The starting design is a nanobody modeled against a PD-(D/E)XK nuclease family transposase from Sphingobacteriaceae, possibly a single domain of that protein.

Target sequence: MSYISSLEQKRVYNATIAYAEKEGMEKGRLEERAKAEAEKLAEKLKSALEFKKIVVAVEDIAKALRLTVEQVEELT

Starting nanobody: QVQLQESGGGLVQAGSSLRLACAATGSIVKINGTGWYRQAPGKQRGMVAIITSGGTTLYADSVKGRFTISRDNAKNTVYLQMNSLKPEDTATYYCHASVRESPYPSGSYTHYWGQGTQVTVSS

Predicted complex (target, then binder):
């Protein structure tokens, strides 16, 4: 039993590490994607406000920046 | 008062390029945004591209990647570089300026328009 259990323990350990690394890489990739998307939205809203202040039509701003009219109307 | 004069329109074949220019004179230091609008027969005037005094740009989806707005502050001139022109780009192109009437934050804005320049794109 010990001669097989040593090799089996190594295989189980390696599979556990590989699985944990895969889970960590996927979680990190999802978090990076969410952060990038939030930064993109923040930049859009900053630009939309700048154009709103110089009285560009809300519909034009919303369409060009892929925002809803409501999102642009609510900017202050 | 602000006066806007467009130039650079013409008749071109599809796939060609044109560069429009909009020269501004008068109380130009009060301009907060300059841009281009276009109107084809039977359609409403639509936004094409805008550039703010701070250099931020906005484009209509139909022209993104083909048109570029830029500003030459030394000449008080805003340009619209129009590449890969299509027949659907045929329109009268108007320069527009948004001018703050008052130095106070709650001040109103006035819109100024040029007389337009014709762009015709044949297939």
């Amino acid at each position: 039993m010990s001669y097989i259990s040593s090799l089996e323990q190594k295989r189980v350990y390696n599979a556990t590490i590989a699985y944990a690394e895969k889970e960590g890489m996927e979680k990190g990739r999802l978090e990076e994607r969410a952060k990038a998307e939030a930064e993109k939205l923040a930049e859009k809203l900053k630009s939309a406000l700048e154009f709103k202040k110089i009285v560009v039509a809300v519909e034009d701003i919303a369409k060009a920046l892929r925002l809803t009219v409501e999102q642009v109307e609510e900017l202050t | 008062q602000v006066q806007l004069q467009e130039s650079g329109g013409g008749l071109v074949q599809a796939g060609s390029s044109l560069r429009l220019a909009c020269a501004a004179t008068g109380s130009i230091v009060k301009i907060n945004g300059t841009g281009w609008y276009r109107q084809a027969p039977g359609k409403q005037r639509g936004m094409v591209a805008i550039i703010t005094s701070g250099g931020t740009t906005l484009y209509a989806d139909s022209v993104k990647g083909r048109f570029t707005i830029s500003r030459d502050n030394a000449k008080n001139t805003v340009y619209l570089q129009m590449n890969s022109l299509k027949p659907e780009d045929t329109a009268t192109y108007y320069c527009h300026a948004s001018v703050r009437e008052s130095p106070y934050p709650s001040g109103s804005y006035t819109h100024y328009w040029g007389q337009g320049t014709q762009v015709t794109v044949s297939s």

Every structure here is computed, and every binding outcome is a prediction from those models, not a measurement. Numbering runs sequentially along each chain.

The nanobody's CDR2 gathers around target Phe51: Thr52 and Thr56 hydrogen-bond to target Glu50, Ile50 meets target Val56, and Leu58 lies in a hydrophobic patch. CDR3 covers target Lys53, Ile54 and Val55. From the framework, Met47 touches target Asp60, and Lys64 hydrogen-bonds to the backbone of target Ala64. The starting design serves as the first lead.

## Variant 1: Ser98Ala

Where Ser98Ala is made, predicted affinity is preserved. This CDR3 serine hydrogen-bonds to the backbone of target Ile54, which alanine only grazes, and binder Tyr109 loses target Val55. The bond appears dispensable, but with no gain, serine stays.

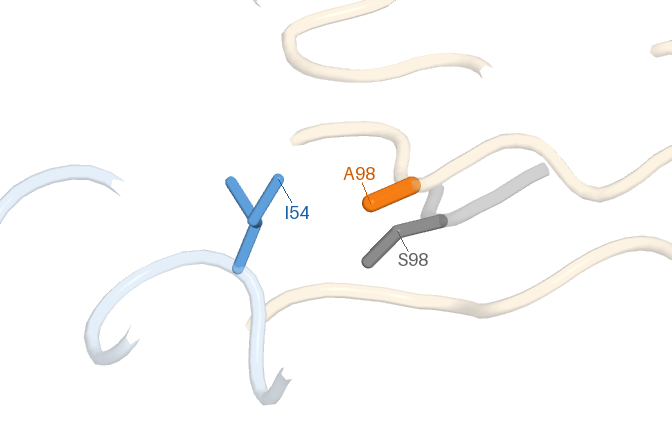
Ser98Ala beside target Ile54, with the old side chain gray, the new one orange and target residues blue. Dashes in these pictures mark polar contacts in a single prediction; the text counts only contacts that most of the models share.

## Variant 2: Thr56Pro

Our calculations indicate that Thr56Pro is neutral toward complex formation. Proline still rests against target Glu50 and Phe51 but cannot hydrogen-bond to the glutamate, and binder Thr52 loses its packing against Glu50. Threonine stays, though its hydroxyl seems optional here.

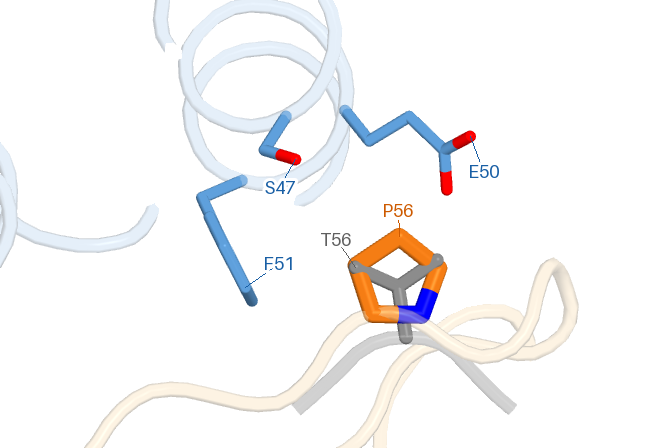
Thr56Pro with target Ser47, Glu50 and Phe51.

## Variant 3: Thr52Val

With Thr52Val, the nanobody is a weaker predicted hit than the current lead. No reliable pose emerges. Valine resembles threonine in shape but lacks the hydroxyl, suggesting that this hydrogen bond to target Glu50 matters.

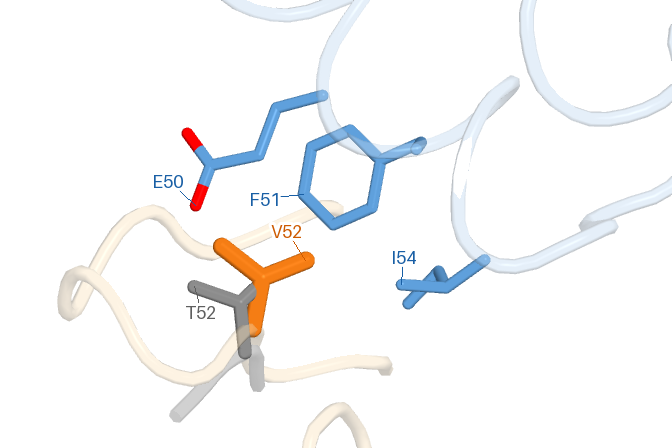
Thr52Val laid onto the earlier design's pose, with target Glu50, Phe51 and Ile54.

## Variant 4: Leu58Gly

Leu58Gly seems to leave modeled affinity intact. Leucine contacts target Phe51, Ile61, Ala64 and Leu65, whereas glycine only brushes Phe51 and Ala64. Binder Ile50 loses target Val56, but Met47 gains target Ala64 and Thr56 gains target Ser47, which may compensate. Leucine stays.

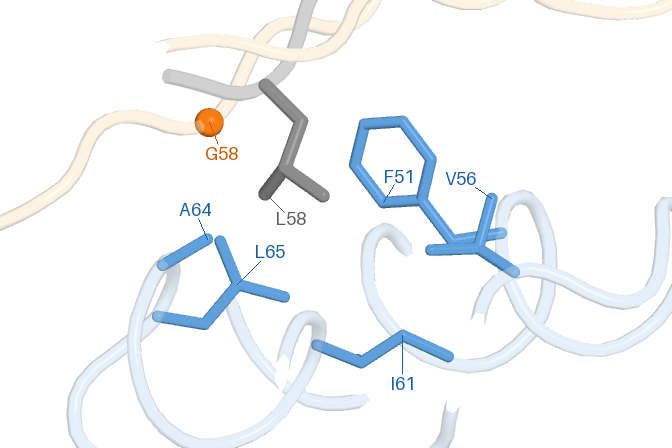
Leu58Gly with target Phe51, Val56, Ile61, Ala64 and Leu65.

## Variant 5: Leu58Arg

Variant Leu58Arg behaves as a compromised binder in the calculations. Its placement is uncertain, but a long, charged side chain plausibly suits the hydrophobic patch poorly.

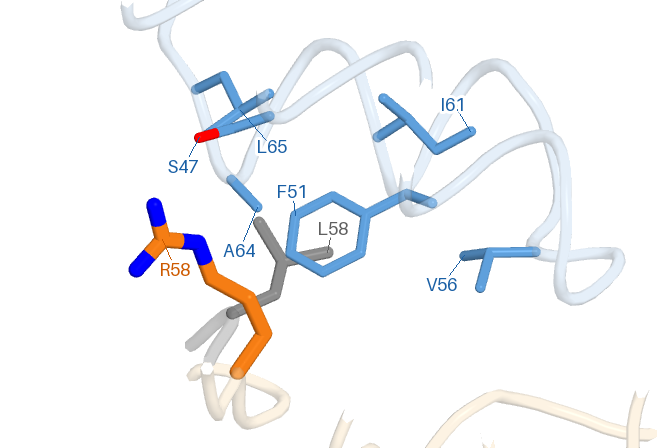
Leu58Arg with target Ser47, Phe51, Val56, Ile61, Ala64 and Leu65.

## Variant 6: Leu58Val

If Leu58Val were made, binding would be expected to suffer. The model settles on no dependable arrangement. Since glycine is tolerated, shorter reach alone is an unlikely cause; valine's branching next to the backbone may fit badly.

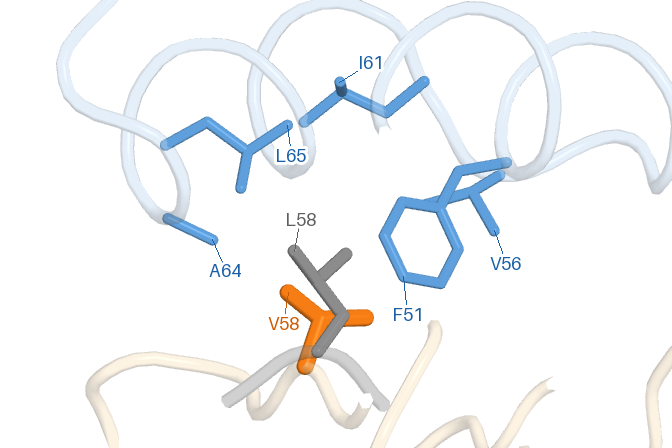
Leu58Val with target Phe51, Val56, Ile61, Ala64 and Leu65.

## Variant 7: Gly33Asp

Where Gly33Asp is made, predicted affinity slips. This CDR1 glycine just reaches target Ile54, and the variant cannot be placed with confidence. There may be little room for a side chain, especially a charged one beside a hydrophobic residue.

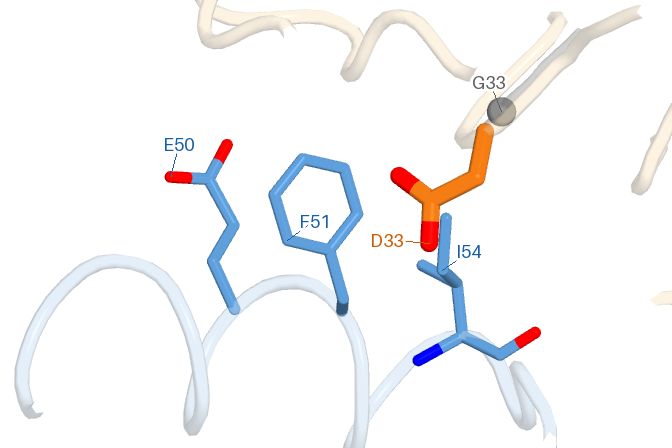
Gly33Asp laid onto the earlier design's pose, with target Glu50, Phe51 and Ile54.

## Variant 8: Tyr109Ile

Our calculations indicate that Tyr109Ile favors complex formation. In CDR3, tyrosine lies across target Lys53, Ile54 and Val55; isoleucine keeps only Ile54 and Val55. A compact aliphatic side chain may match those hydrophobic residues better. This variant becomes the current lead.

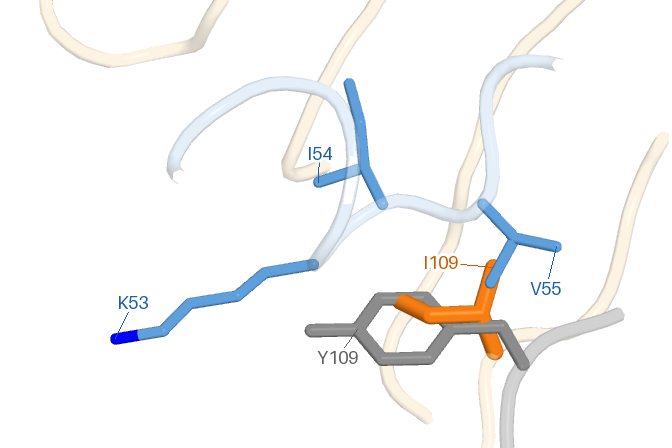
Tyr109Ile with target Lys53, Ile54 and Val55.

## Variant 9: Leu58Phe

With Leu58Phe, the nanobody is a far weaker predicted hit than the current lead. No trustworthy pose is found. Phenylalanine is hydrophobic, but its rigid ring may be too bulky for the space beside target Phe51.

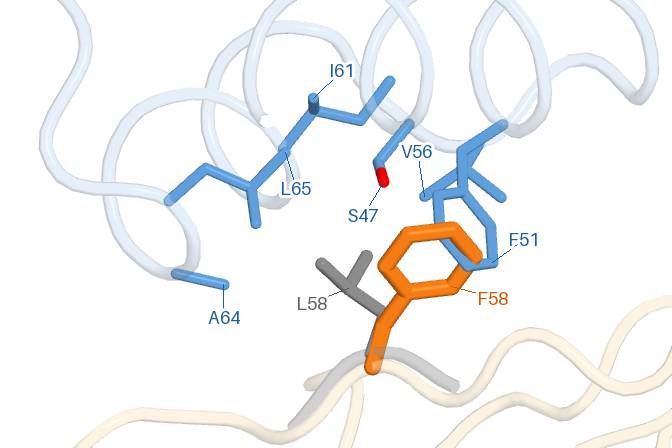
Leu58Phe laid onto the earlier design's pose, with target Ser47, Phe51, Val56, Ile61, Ala64 and Leu65.

## Variant 10: Leu58Pro

Leu58Pro seems to diminish modeled affinity sharply. The binding geometry is unresolved. Proline restricts the backbone and removes its amide hydrogen, so it could distort this stretch of CDR2.

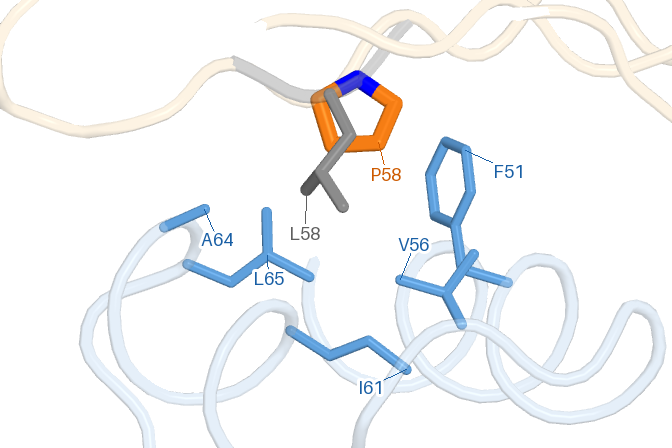
Leu58Pro laid onto the earlier design's pose, with target Phe51, Val56, Ile61, Ala64 and Leu65.

## Variant 11: His111Leu

Variant His111Leu behaves as an improved binder in the calculations. Both residues contact target Val55 from CDR3, and binder Ile109 loses target Ile54, so the contacts do not explain the gain. Histidine's ring may simply be an awkward fit. The current lead is now Tyr109Ile + His111Leu.

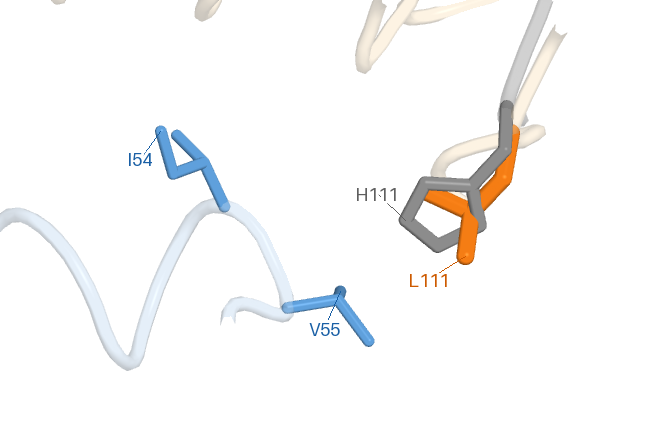
His111Leu with target Ile54 and Val55.

## Variant 12: Asn32Lys

If Asn32Lys were made, binding would be expected to improve. Like asparagine, lysine at this CDR1 position only skims target Ile54, but binder Ile109 regains its contact with that residue. The benefit may be indirect, though its cause is unclear. Lys32 joins the current lead.

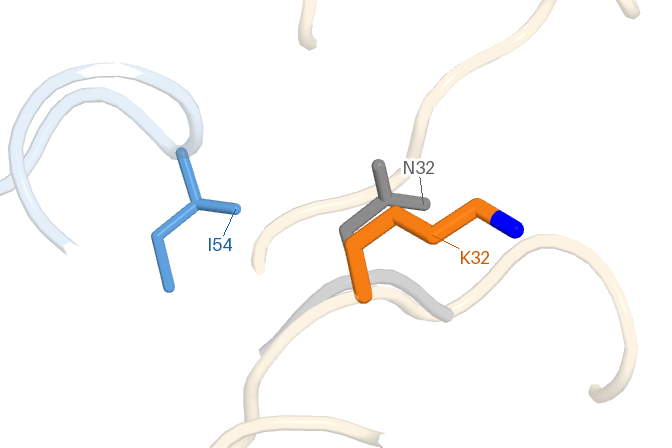
Asn32Lys with target Ile54.

## Variant 13: Leu58Met

Where Leu58Met is made, predicted affinity holds steady. Methionine keeps leucine's contacts with target Phe51, Ile61, Ala64 and Leu65, probably because it is flexible, hydrophobic and similar in size. Leucine stays.

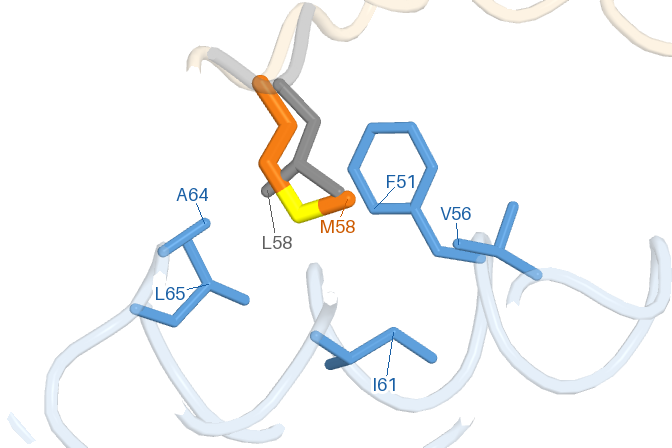
Leu58Met with target Phe51, Val56, Ile61, Ala64 and Leu65.

## Variant 14: Thr52Lys

Our calculations indicate that Thr52Lys strongly disfavors complex formation. No convincing pose results. Although lysine could in principle pair with target Glu50, it is probably too long for a site where threonine both bonds to Glu50 and nestles against Phe51.

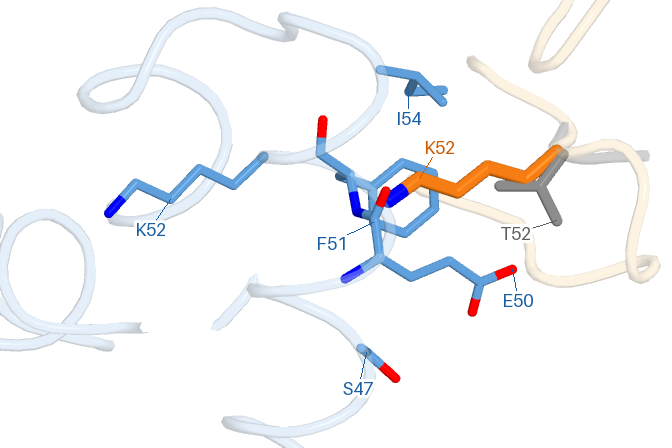
Thr52Lys laid onto the earlier design's pose, with target Ser47, Glu50, Phe51, Lys52 and Ile54.

## Variant 15: Lys32Leu

With Lys32Leu, the nanobody is a predicted hit comparable to the current lead. Leucine meets target Ile54 more fully, while binder Ile109 loses Ile54 and Leu58 loses target Ile61. Binder Lys64 is also no longer close to the like charge of target Arg66. Lysine stays, but positive charge appears unnecessary at position 32.

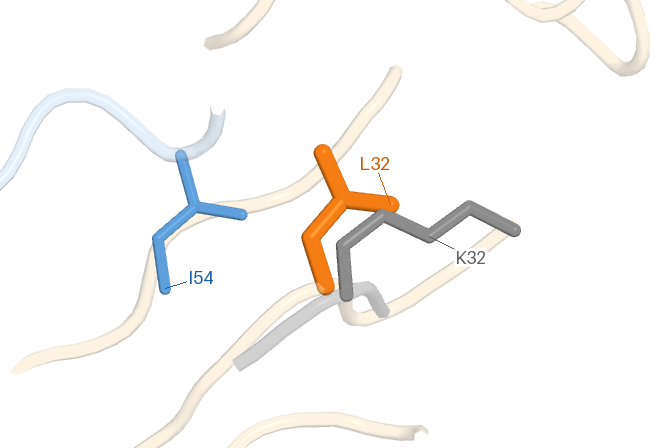
Lys32Leu with target Ile54.

## Variant 16: Leu58Val

Leu58Val, now made in the current lead, again seems to diminish modeled affinity. This time a pose is available: valine touches target Phe51 and Leu65 but misses Ile61 and Ala64. Unlike the glycine variant, it gains no contacts elsewhere, which may account for the difference.

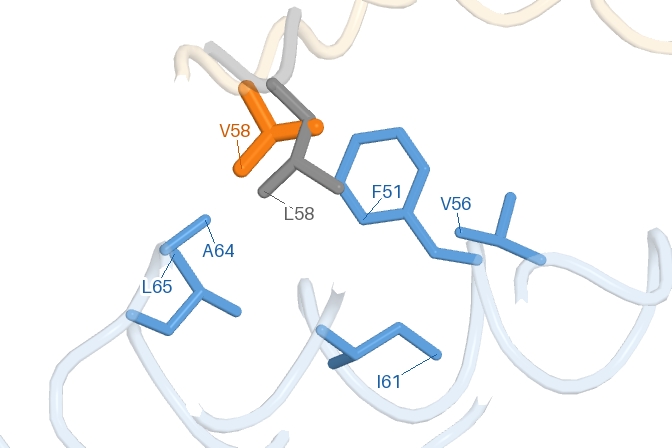
Leu58Val with target Phe51, Val56, Ile61, Ala64 and Leu65.

## Variant 17: Thr57Ser

Variant Thr57Ser behaves as the current lead's equal in the calculations. Either side chain at this CDR2 position makes only glancing contact with target Phe51, so the missing methyl group likely matters little. Threonine stays.

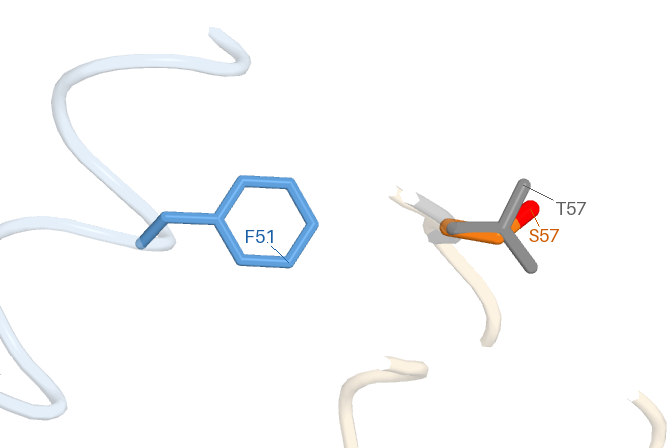
Thr57Ser with target Phe51.

## Variant 18: Leu111Gln

If Leu111Gln were made, binding would be expected to stay about the same. Glutamine makes only faint contact with target Val55, where leucine rests against it. The earlier gain may therefore owe more to removing histidine than to adding hydrophobic contact. Leucine stays.

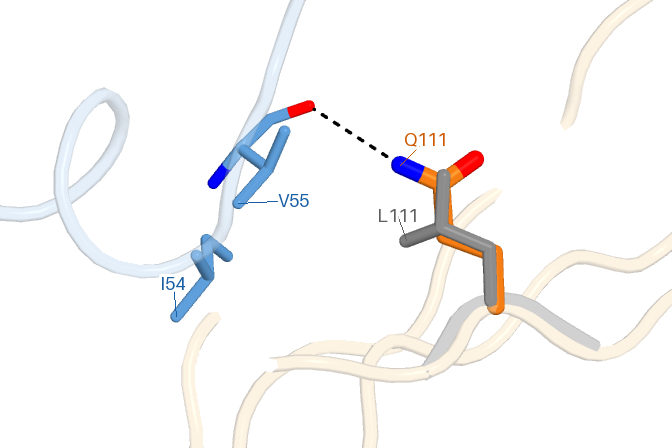
Leu111Gln with target Ile54 and Val55.

## The final design

The best design is Asn32Lys + Tyr109Ile + His111Leu, predicted to bind far better than the start, with moderate confidence in its modeled interface.

Final nanobody: QVQLQESGGGLVQAGSSLRLACAATGSIVKIKGTGWYRQAPGKQRGMVAIITSGGTTLYADSVKGRFTISRDNAKNTVYLQMNSLKPEDTATYYCHASVRESPYPSGSITLYWGQGTQVTVSS

Its CDR2 contacts match the starting ones. In addition, binder Asp61 forms a salt bridge with target Arg66, and Ser98 now lies against target Ile54 as well as bonding to its backbone. Neither change can be credited to a single mutation.

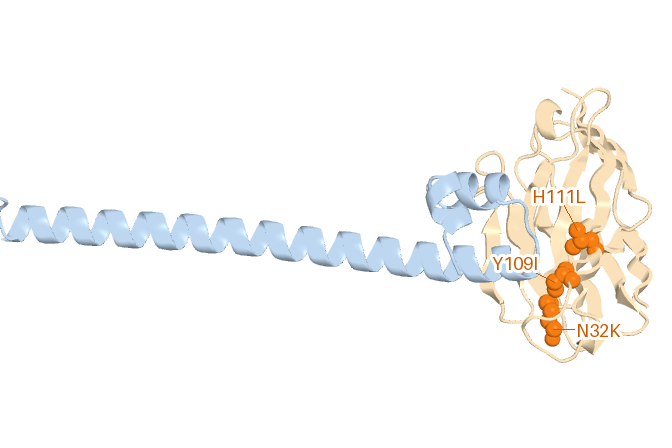
The final complex, with the target pale blue, the binder pale orange and side chains that differ from the start as orange spheres.

## What this target wants

The predictions favor a binder that covers the hydrophobic surface around target Phe51, Ile54 and Val55 while hydrogen-bonding to target Glu50. In the nanobody's CDR2, they favor small, hydroxyl-bearing threonine at position 52 and leucine or methionine at 58, where glycine is also tolerated. In CDR3, they prefer isoleucine to tyrosine at 109, and leucine or glutamine to histidine at 111. In CDR1, lysine and leucine fare alike at 32, and glycine is best left at 33.

Binder positions 56, 57 and 98 accept the small substitutions tried. The models argue against valine or lysine at 52, aspartate at 33, and arginine, valine and especially phenylalanine or proline at 58.